Mutating a minibinder against a Nitrosomonas DDE endonuclease

The target was a DDE superfamily endonuclease from Nitrosomonas sp. Nm132, possibly a single domain of it. The site included the strand from C146 to R151, neighbouring L122 and V124, a helix bearing F135, K136 and R139, and loops carrying R14, D132 and L152 to V154.

Target sequence: MLWSLIPNPTTKGRLLLALDDYINPKTGKNIFGCAPFFDHAAKINQSKYPWSQNVVSIGLLKMVKGCWACLPLAFCFYHMKKTIVAQKVRIDGKIPLFQTKFEQAIEMLPEISAAFPGTPLLIVTDSWFGNDGLFKPMRKTVGQHCHMLSRLRVNTILFALPPEHQKHQLG

Starting binder: MSYYRVIATRKDDDDEPWMFNFWDDPDVDDDYVIDEFKDALSLLMGGEDIEDELAKMSIRVIRRR

This is the structural model for those sequences.
């Protein structure tokens, strides 16, 4: 329902969706979902493995007055398999099943696509998500025409992301 | 299901080398998929004319099953 209130959600007839992951550093030890996740954007004076939440998110990209804006639509917390096996995370009293970031993205997409029926999708990703292993199951799950576009620097495959993608707006 | 993957790589090293991957669902010819890639890239660059950027790229289409 709330997504139906978004004015002019398409750009030249397509729904532009940014699929991304980012970390959210925290100082509290008891904050849900925290672990020492690798920070691709860590500066020289910062930890490369801050105590943080790791979030997989899908946002709507709209051009607003000459600037790209990202409107968050959906997100979920990523938990490392070792954290789940160690029983250090519970949701509604149950230990969750491990999901890859690809599985989380595929799980979020059907509700978004169903809210915009008949609208072709363009999924924009970084190098990590830009993968046949995501596109093939995504197409089986999404009921309309979709494309995926990713951008890589060849020398940055190991350190992938532009910092602005890792500093996703308040989602 | 079959799909297409377009790989566009910058030719020069003056700036950061770029690689674009584009996935298209329809099983059509190479020229159609390349045009869809160009439209998608133009969209992300704000609808600007990207001919100068495209001229710096080597574009290859891969068909997958």
């Amino acid at each position: 329902m709330l997504w139906s209130l978004i004015p002019n959600p398409t750009t030249k007839g397509r729904l532009l969706l940014a699929l991304d992951d980012y970390i959210n550093p925290k100082t509290g030890k008891n904050i849900f979902g925290c672990a020492p996740f690798f920070d691709h954007a860590a500066k020289i004076n910062q930890s490369k493995y801050p105590w943080s939440q790791n979030v997989v998110s899908i946002g709507l990209l709209k051009m607003v007055k000459g600037c790209w804006a990202c409107l968050p639509l959906a997100f979920c917390f990523y938990h490392m398999k070792k954290t789940i096996v160690a029983q250090k995370v519970r949701i509604d009293g149950k230990i969750p099943l491990f999901q890859t970031k690809f599985e989380q993205a595929i799980e979020m997409l059907p509700e978004i696509s169903a809210a915009f029926p008949g609208t072709p999708l363009l999924i924009v990703t970084d190098s990590w998500f830009g993968n046949d292993g995501l596109f093939k199951p995504m197409r089986k799950t999404v009921g309309q025409h979709c494309h995926m576009l990713s951008r890589l620097r060849v020398n940055t495959i190991l350190f992938a992301l532009p910092p602005e993608h890792q500093k996703h707006q308040l989602g | 299901m079959s799909y297409y993957r377009v790989i566009a790589t910058r030719k020069d090293d003056d700036d950061e080398p770029w690689m674009f991957n584009f996935w298209d669902d329809p099983d059509v010819d190479d020229d159609y998929v390349i045009d869809e890639f160009k439209d998608a890239l133009s969209l992300l660059m704000g609808g600007e004319d990207i001919e100068d950027e495209l001229a710096k790229m080597s574009i290859r289409v891969i068909r997958r099953r």

The 65-residue binder laid its second strand along the target's strand, with its helix against target R14, L122 and L149. All structures and outcomes here came from a predictive model, and none was checked by experiment. Every mutation was in the binder, and each round was built on and compared with the best design so far.

In round 1, there was reason to expect that E16M made binding stronger. The glutamate had formed a salt bridge with target R153. Methionine lay against both R151 and R153, and its backbone hydrogen-bonded to R151, so the arginines' long aliphatic stems may suit a greasy partner. Binder R5 also gained a salt bridge with target D132. E16M was kept.

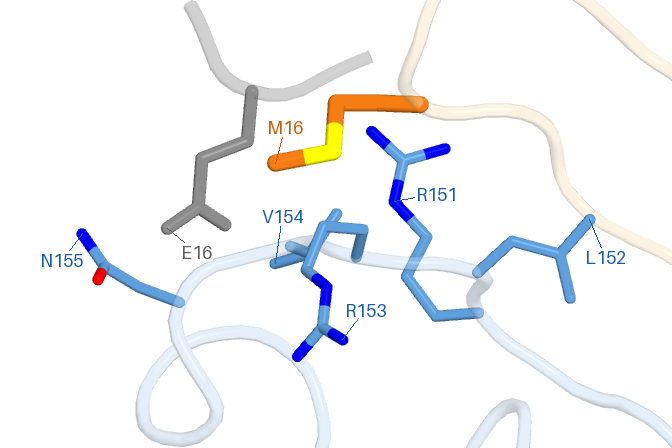
E16M near target R151 and R153, with the old side chain gray, the new one orange and target residues blue. The close-ups each come from a single predicted structure, whose polar contacts are dashed; the text goes by what most predictions agree on, which may be fewer bonds.

After N21S in round 2, the binder likely bound as before. Serine, like asparagine, touched target F135 and paired with the backbone of M148, a bond that needs no particular side chain. It was not kept.

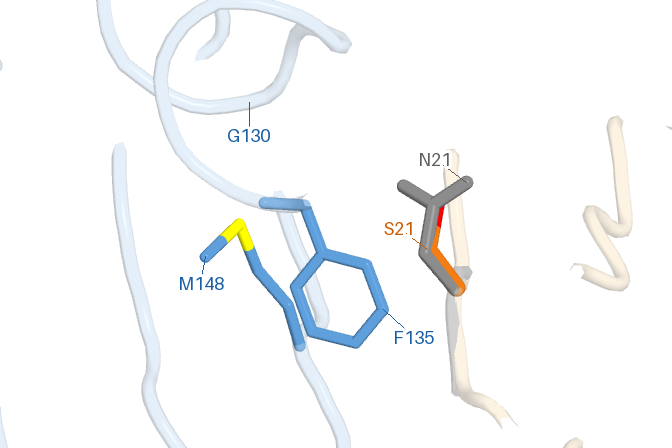
N21S beside target F135 and M148.

Carrying M19L, the modelled complex of round 3 appeared less stable than the best design so far. Leucine retained the backbone bond to target S150 and the contact with L152, but no longer reached G130. That lost packing may explain the result, and methionine stayed.

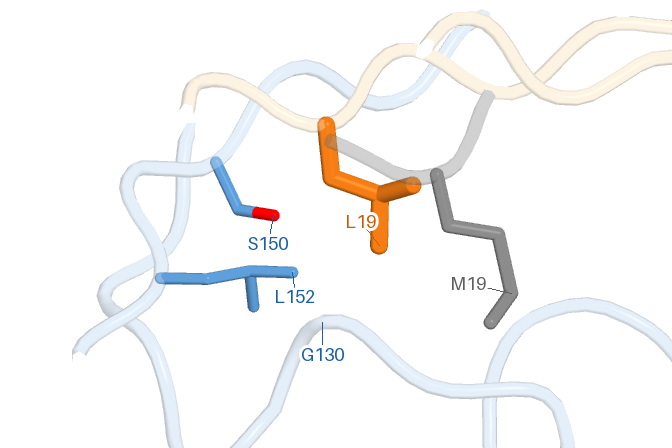
M19L with target G130, S150 and L152.

In round 4, the sequence containing F22Y/E36A/R64E was predicted to bind far more loosely. Tyrosine still rested on target H147, but A36 gave up a salt bridge with R14 and a hydrogen bond to H147. At binder position 64, a salt bridge with target D132 became a meeting of like charges. Either charge change could have hurt, and the set was dropped.

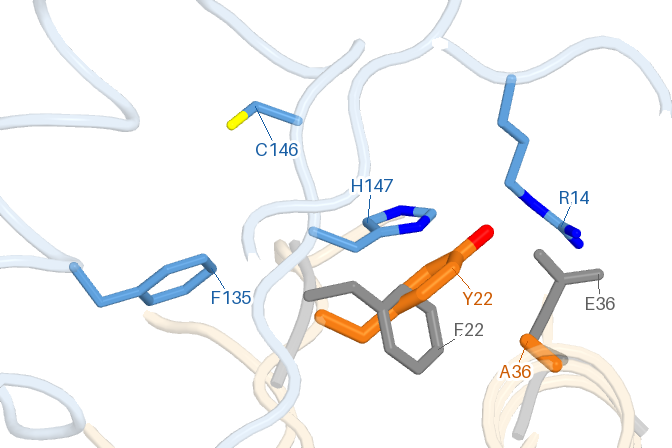
F22Y and E36A near target R14 and H147.

Round 5 tested N21E/L44I, and predicted binding improved. Glutamate made the same contacts with target F135 and M148 as asparagine had. Isoleucine stayed on target L149 but lost V124 and a backbone bond to W68. These contacts did not explain the gain, and both mutations were carried forward.

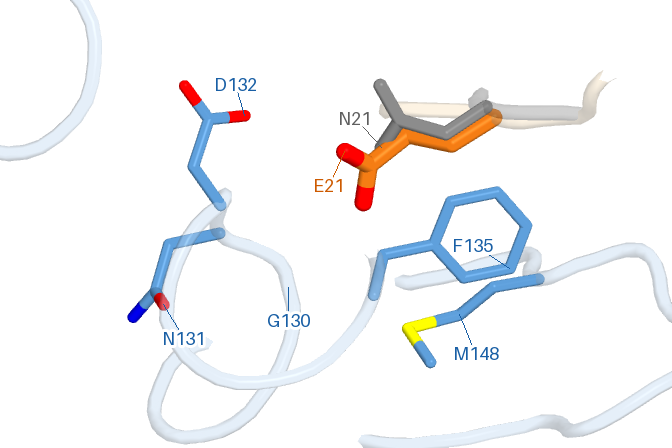
N21E near target D132, F135 and M148.

In round 6, M19I/F22M/E36D was expected to make binding neither stronger nor weaker. Isoleucine held the backbone bond to target S150 while losing G130. Methionine replaced the ring against target H147, and D36 moved into firmer contact with that histidine. Small gains and losses may have cancelled, and the set was not adopted.

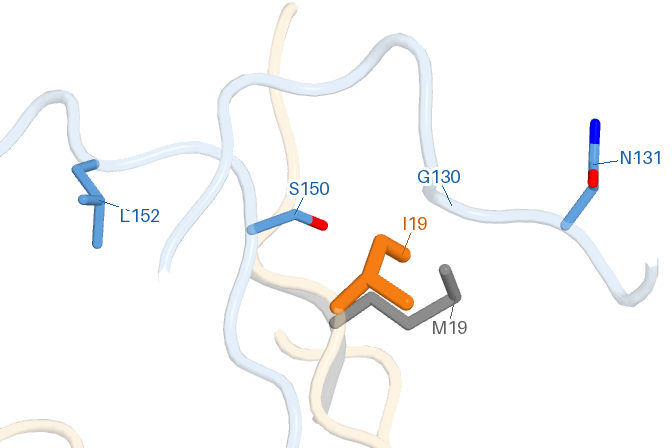
M19I with target G130, S150 and L152.

After D15L in round 7, the binder likely bound as before. Aspartate had only brushed target L152 and V154, and leucine only brushed V154, so this loop position seemed too peripheral to matter. D15 stayed.

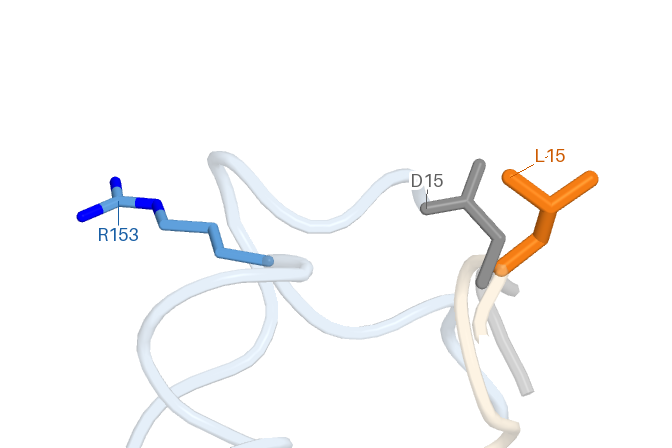
D15L near target R153.

With F22V in round 8, the modelled complex appeared less stable. Valine still touched target H147, but a short branched side chain probably covered it less well than phenylalanine or the longer methionine. A new hydrogen bond from binder E36 to H147 did not compensate, and F22 remained.

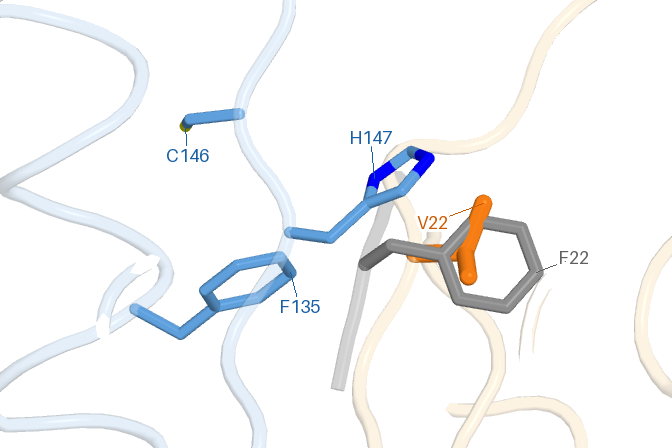
F22V beside target C146 and H147.

In round 9, the sequence containing R64Y bound with unchanged predicted tightness. The salt bridge with target D132 disappeared, and tyrosine merely grazed L161 and Q166. The binder shifted and its D14 paired with target R151, perhaps offsetting the loss. The R64 bridge thus looked dispensable here, though the mutation was not kept.

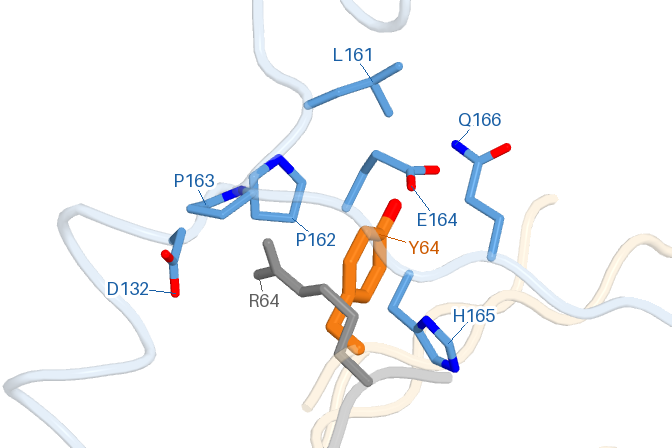
R64Y with target D132, L161 and Q166.

Round 10 brought M19L/W23S/A40D, and computed binding improved. Alanine had simply rested on target L122. Aspartate kept that contact and added a salt bridge with R14 and a hydrogen bond to H147, a good chemical match for both. Serine traded tryptophan's packing on the target helix for a hydrogen bond to R139, while binder Y3 gained contact with K136 and R139. In the shifted pose, L19 touched both G130 and L152 of the target, unlike in round 3. No single mutation could be credited, and all three were kept.

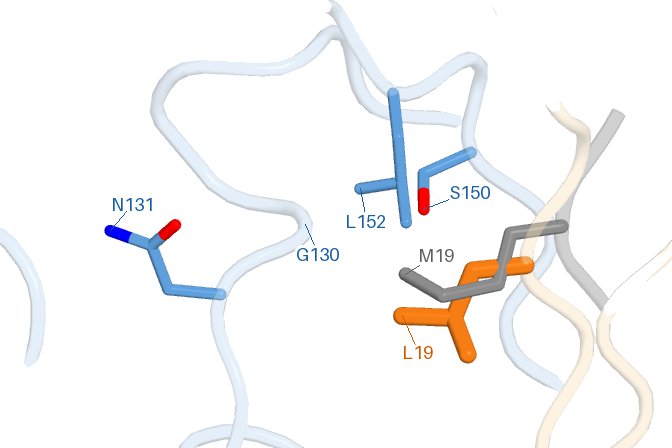
M19L near target G130, S150 and L152.

In round 11, there was reason to expect that R5P/G46N/R65Y made binding much weaker. Proline removed the salt bridge with target D132 and, lacking a backbone NH, may have disturbed the binder's first strand. The other two positions had only marginal contact to begin with. The binder moved, its Y3 and S23 lost target R139, and the set was discarded.

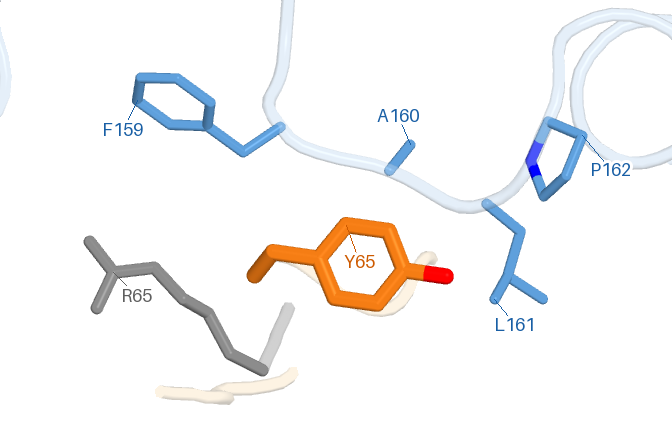
R65Y near target F159 and A160.

After R5K/F20W/R64L in round 12, the binder likely bound far more loosely. Lysine preserved one salt bridge with target D132, while leucine gave up the other, a loss tolerated in round 9. Tryptophan still lay on target H147 and L149, but binder F37 lost L149, hinting at crowding by the larger ring. None was kept.

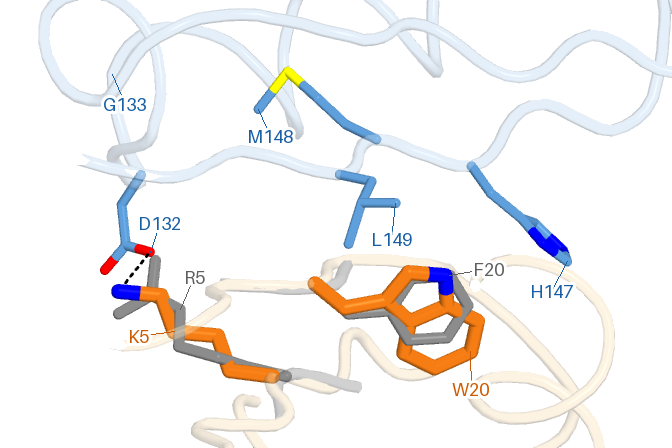
F20W and R5K with target D132, H147 and L149.

Carrying F20Y/F22W/D40E, the modelled complex of round 13 appeared much less stable. Both rings stayed on target H147, tyrosine added a hydrogen bond to it, and glutamate retained the partners of aspartate. The contacts offered no clear explanation, although three larger side chains around one histidine may have forced the accompanying shift in pose. The set was dropped.

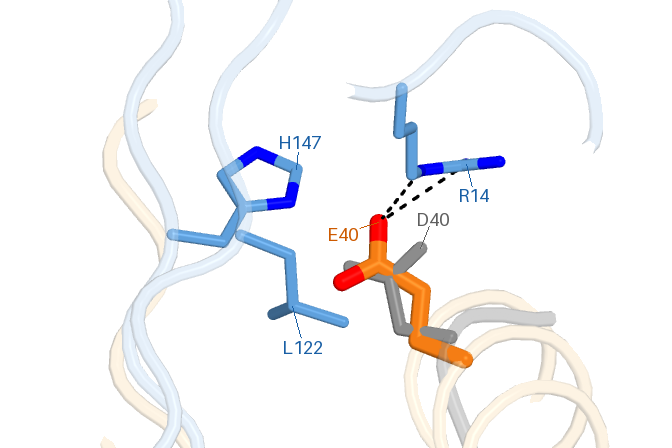
D40E with target R14, L122 and H147.

In round 14, the sequence containing D14G/E21D/S23W was predicted to bind more loosely. Binder position 14 had no lasting contact either way, and D21 kept target F135 and M148. The restored tryptophan covered F135, K136 and R139 in place of serine's hydrogen bond. As the pose moved, binder Y3 lost R139 and R5 lost its bridge to target D132, suggesting that W23 might compete with Y3. None was retained.

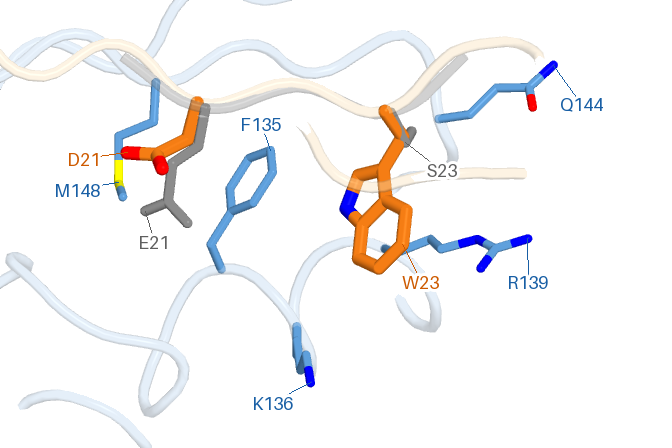
E21D and S23W near target F135, K136, R139 and M148.

Round 15 tested P17Y/M57D, and predicted binding held. Tyrosine kept proline's backbone bond to target L152 and spread onto R153 and V154, but binder M16 lost its backbone bond to R151, possibly an even trade. Position 57 stayed clear of the target. The pair was not adopted.

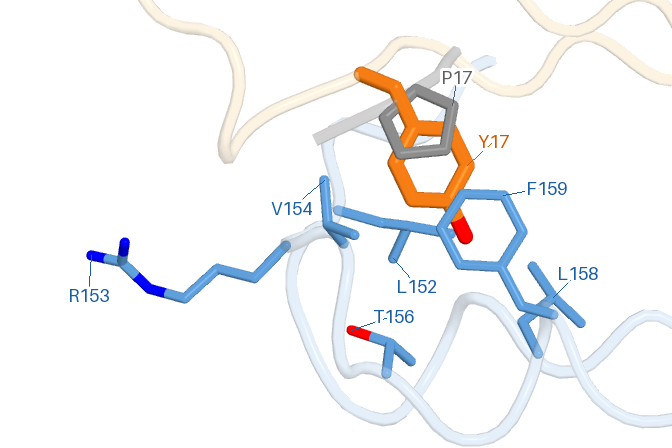
P17Y beside target L152, R153 and V154.

In round 16, D14M/D40L/R65D was expected to make binding much weaker. Leucine lay against target R14 and L122 but could form neither the salt bridge nor the hydrogen bond to H147. Binder L43 also lost R14, and I44 lost target L149. M14 only skimmed target V154, and D65 gained a backbone bond to K136. Losing D40 was a plausible cause, though not an isolated one, and the set was discarded.

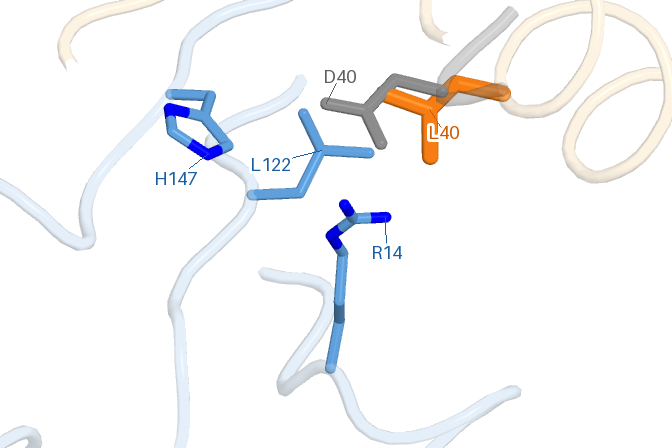
D40L with target R14, L122 and H147.

After R10Y in round 17, the binder likely bound as before. Arginine had made no lasting contact and tyrosine scarcely reached target R151, so the ring apparently buried little. R10 stayed.

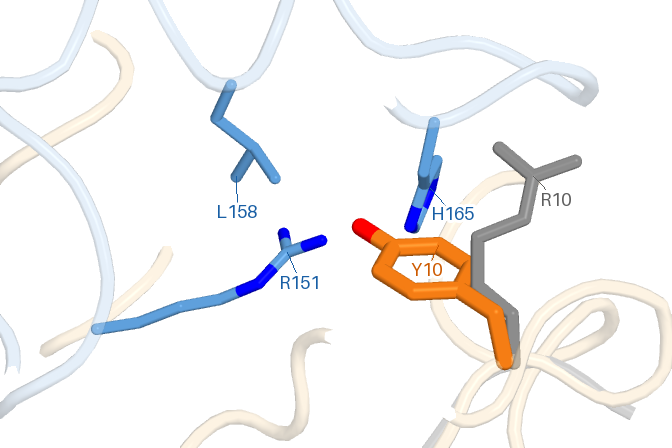
R10Y near target R151.

With Y3S in round 18, the modelled complex appeared less stable. Tyrosine had covered target F135, K136 and R139, whereas serine hardly reached F135. This lone mutation suggested that the helix face needed a large side chain, able to lie across both an aromatic ring and the stems of basic residues. Y3 remained.

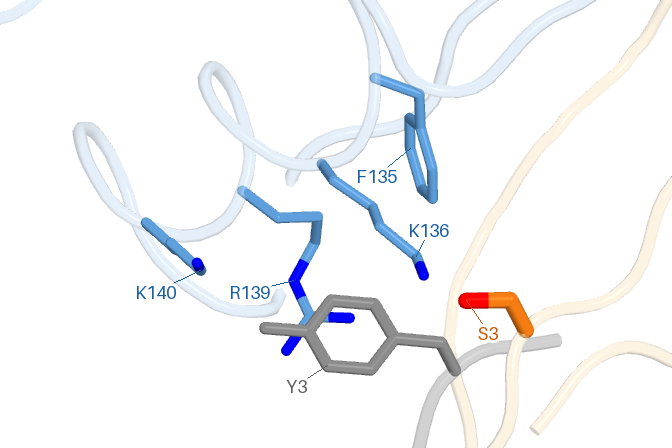
Y3S with target F135, K136 and R139.

In round 19, the sequence containing L19Y/L41V/I44Y was predicted to bind more loosely. Y19 left target G130 and L152 for F129, and Y44 lost target L122, although V41 gained contact with L149. The rings may have fitted these spots less well than aliphatic side chains. The set was dropped.

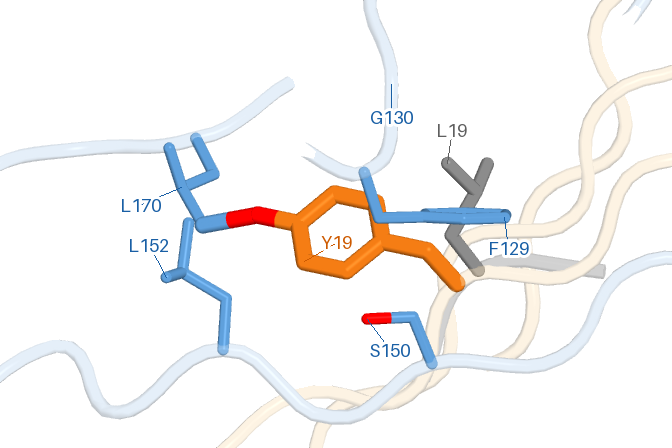
L19Y near target F129, G130 and L152.

The best design overall was that of round 10, carrying E16M/M19L/N21E/W23S/A40D/L44I. It was predicted to bind far better than the start, with a confidently modelled interface.

Final binder: MSYYRVIATRKDDDDMPWLFEFSDDPDVDDDYVIDEFKDDLSLIMGGEDIEDELAKMSIRVIRRR

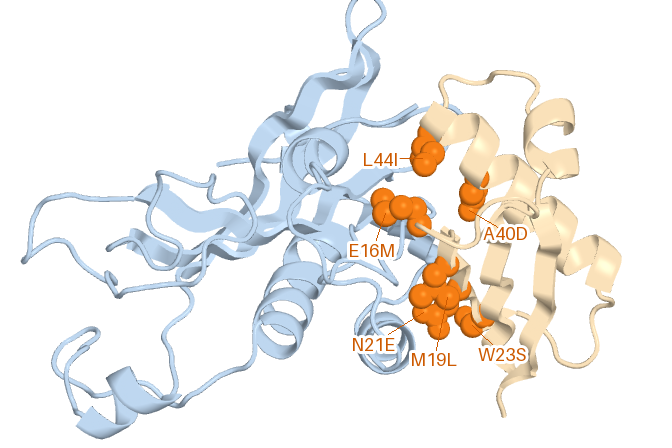
The final complex, with the target pale blue, the binder pale orange and side chains that differ from the start as orange spheres.

The predictions favor a binder whose residues 17, 19 and 21 pair backbone to backbone with target L152, S150 and M148. Around that pairing, they favor methionine at binder position 16 against target R151 and R153, tyrosine at 3 across F135, K136 and R139, and phenylalanines at 20 and 22 on H147. The hydrophobic patch of target L122, V124 and L149 was covered by binder W18, F20, F37 and I44, while position 19 suited methionine or leucine depending on its surroundings.

With less certainty, since these changed only in groups, the predictions favor aspartate at binder position 40 facing target R14 and H147, serine at 23 facing R139, and arginine at 5 facing D132. They argue against shrinking binder Y3 or F22 and, more tentatively, against bulkier rings at 19, 20, 22 or 44, proline at 5, leucine at 40 and an acid at 64. Adding hydrophobic side chains at the rim, at positions 10, 15 and 17, brought no predicted gain.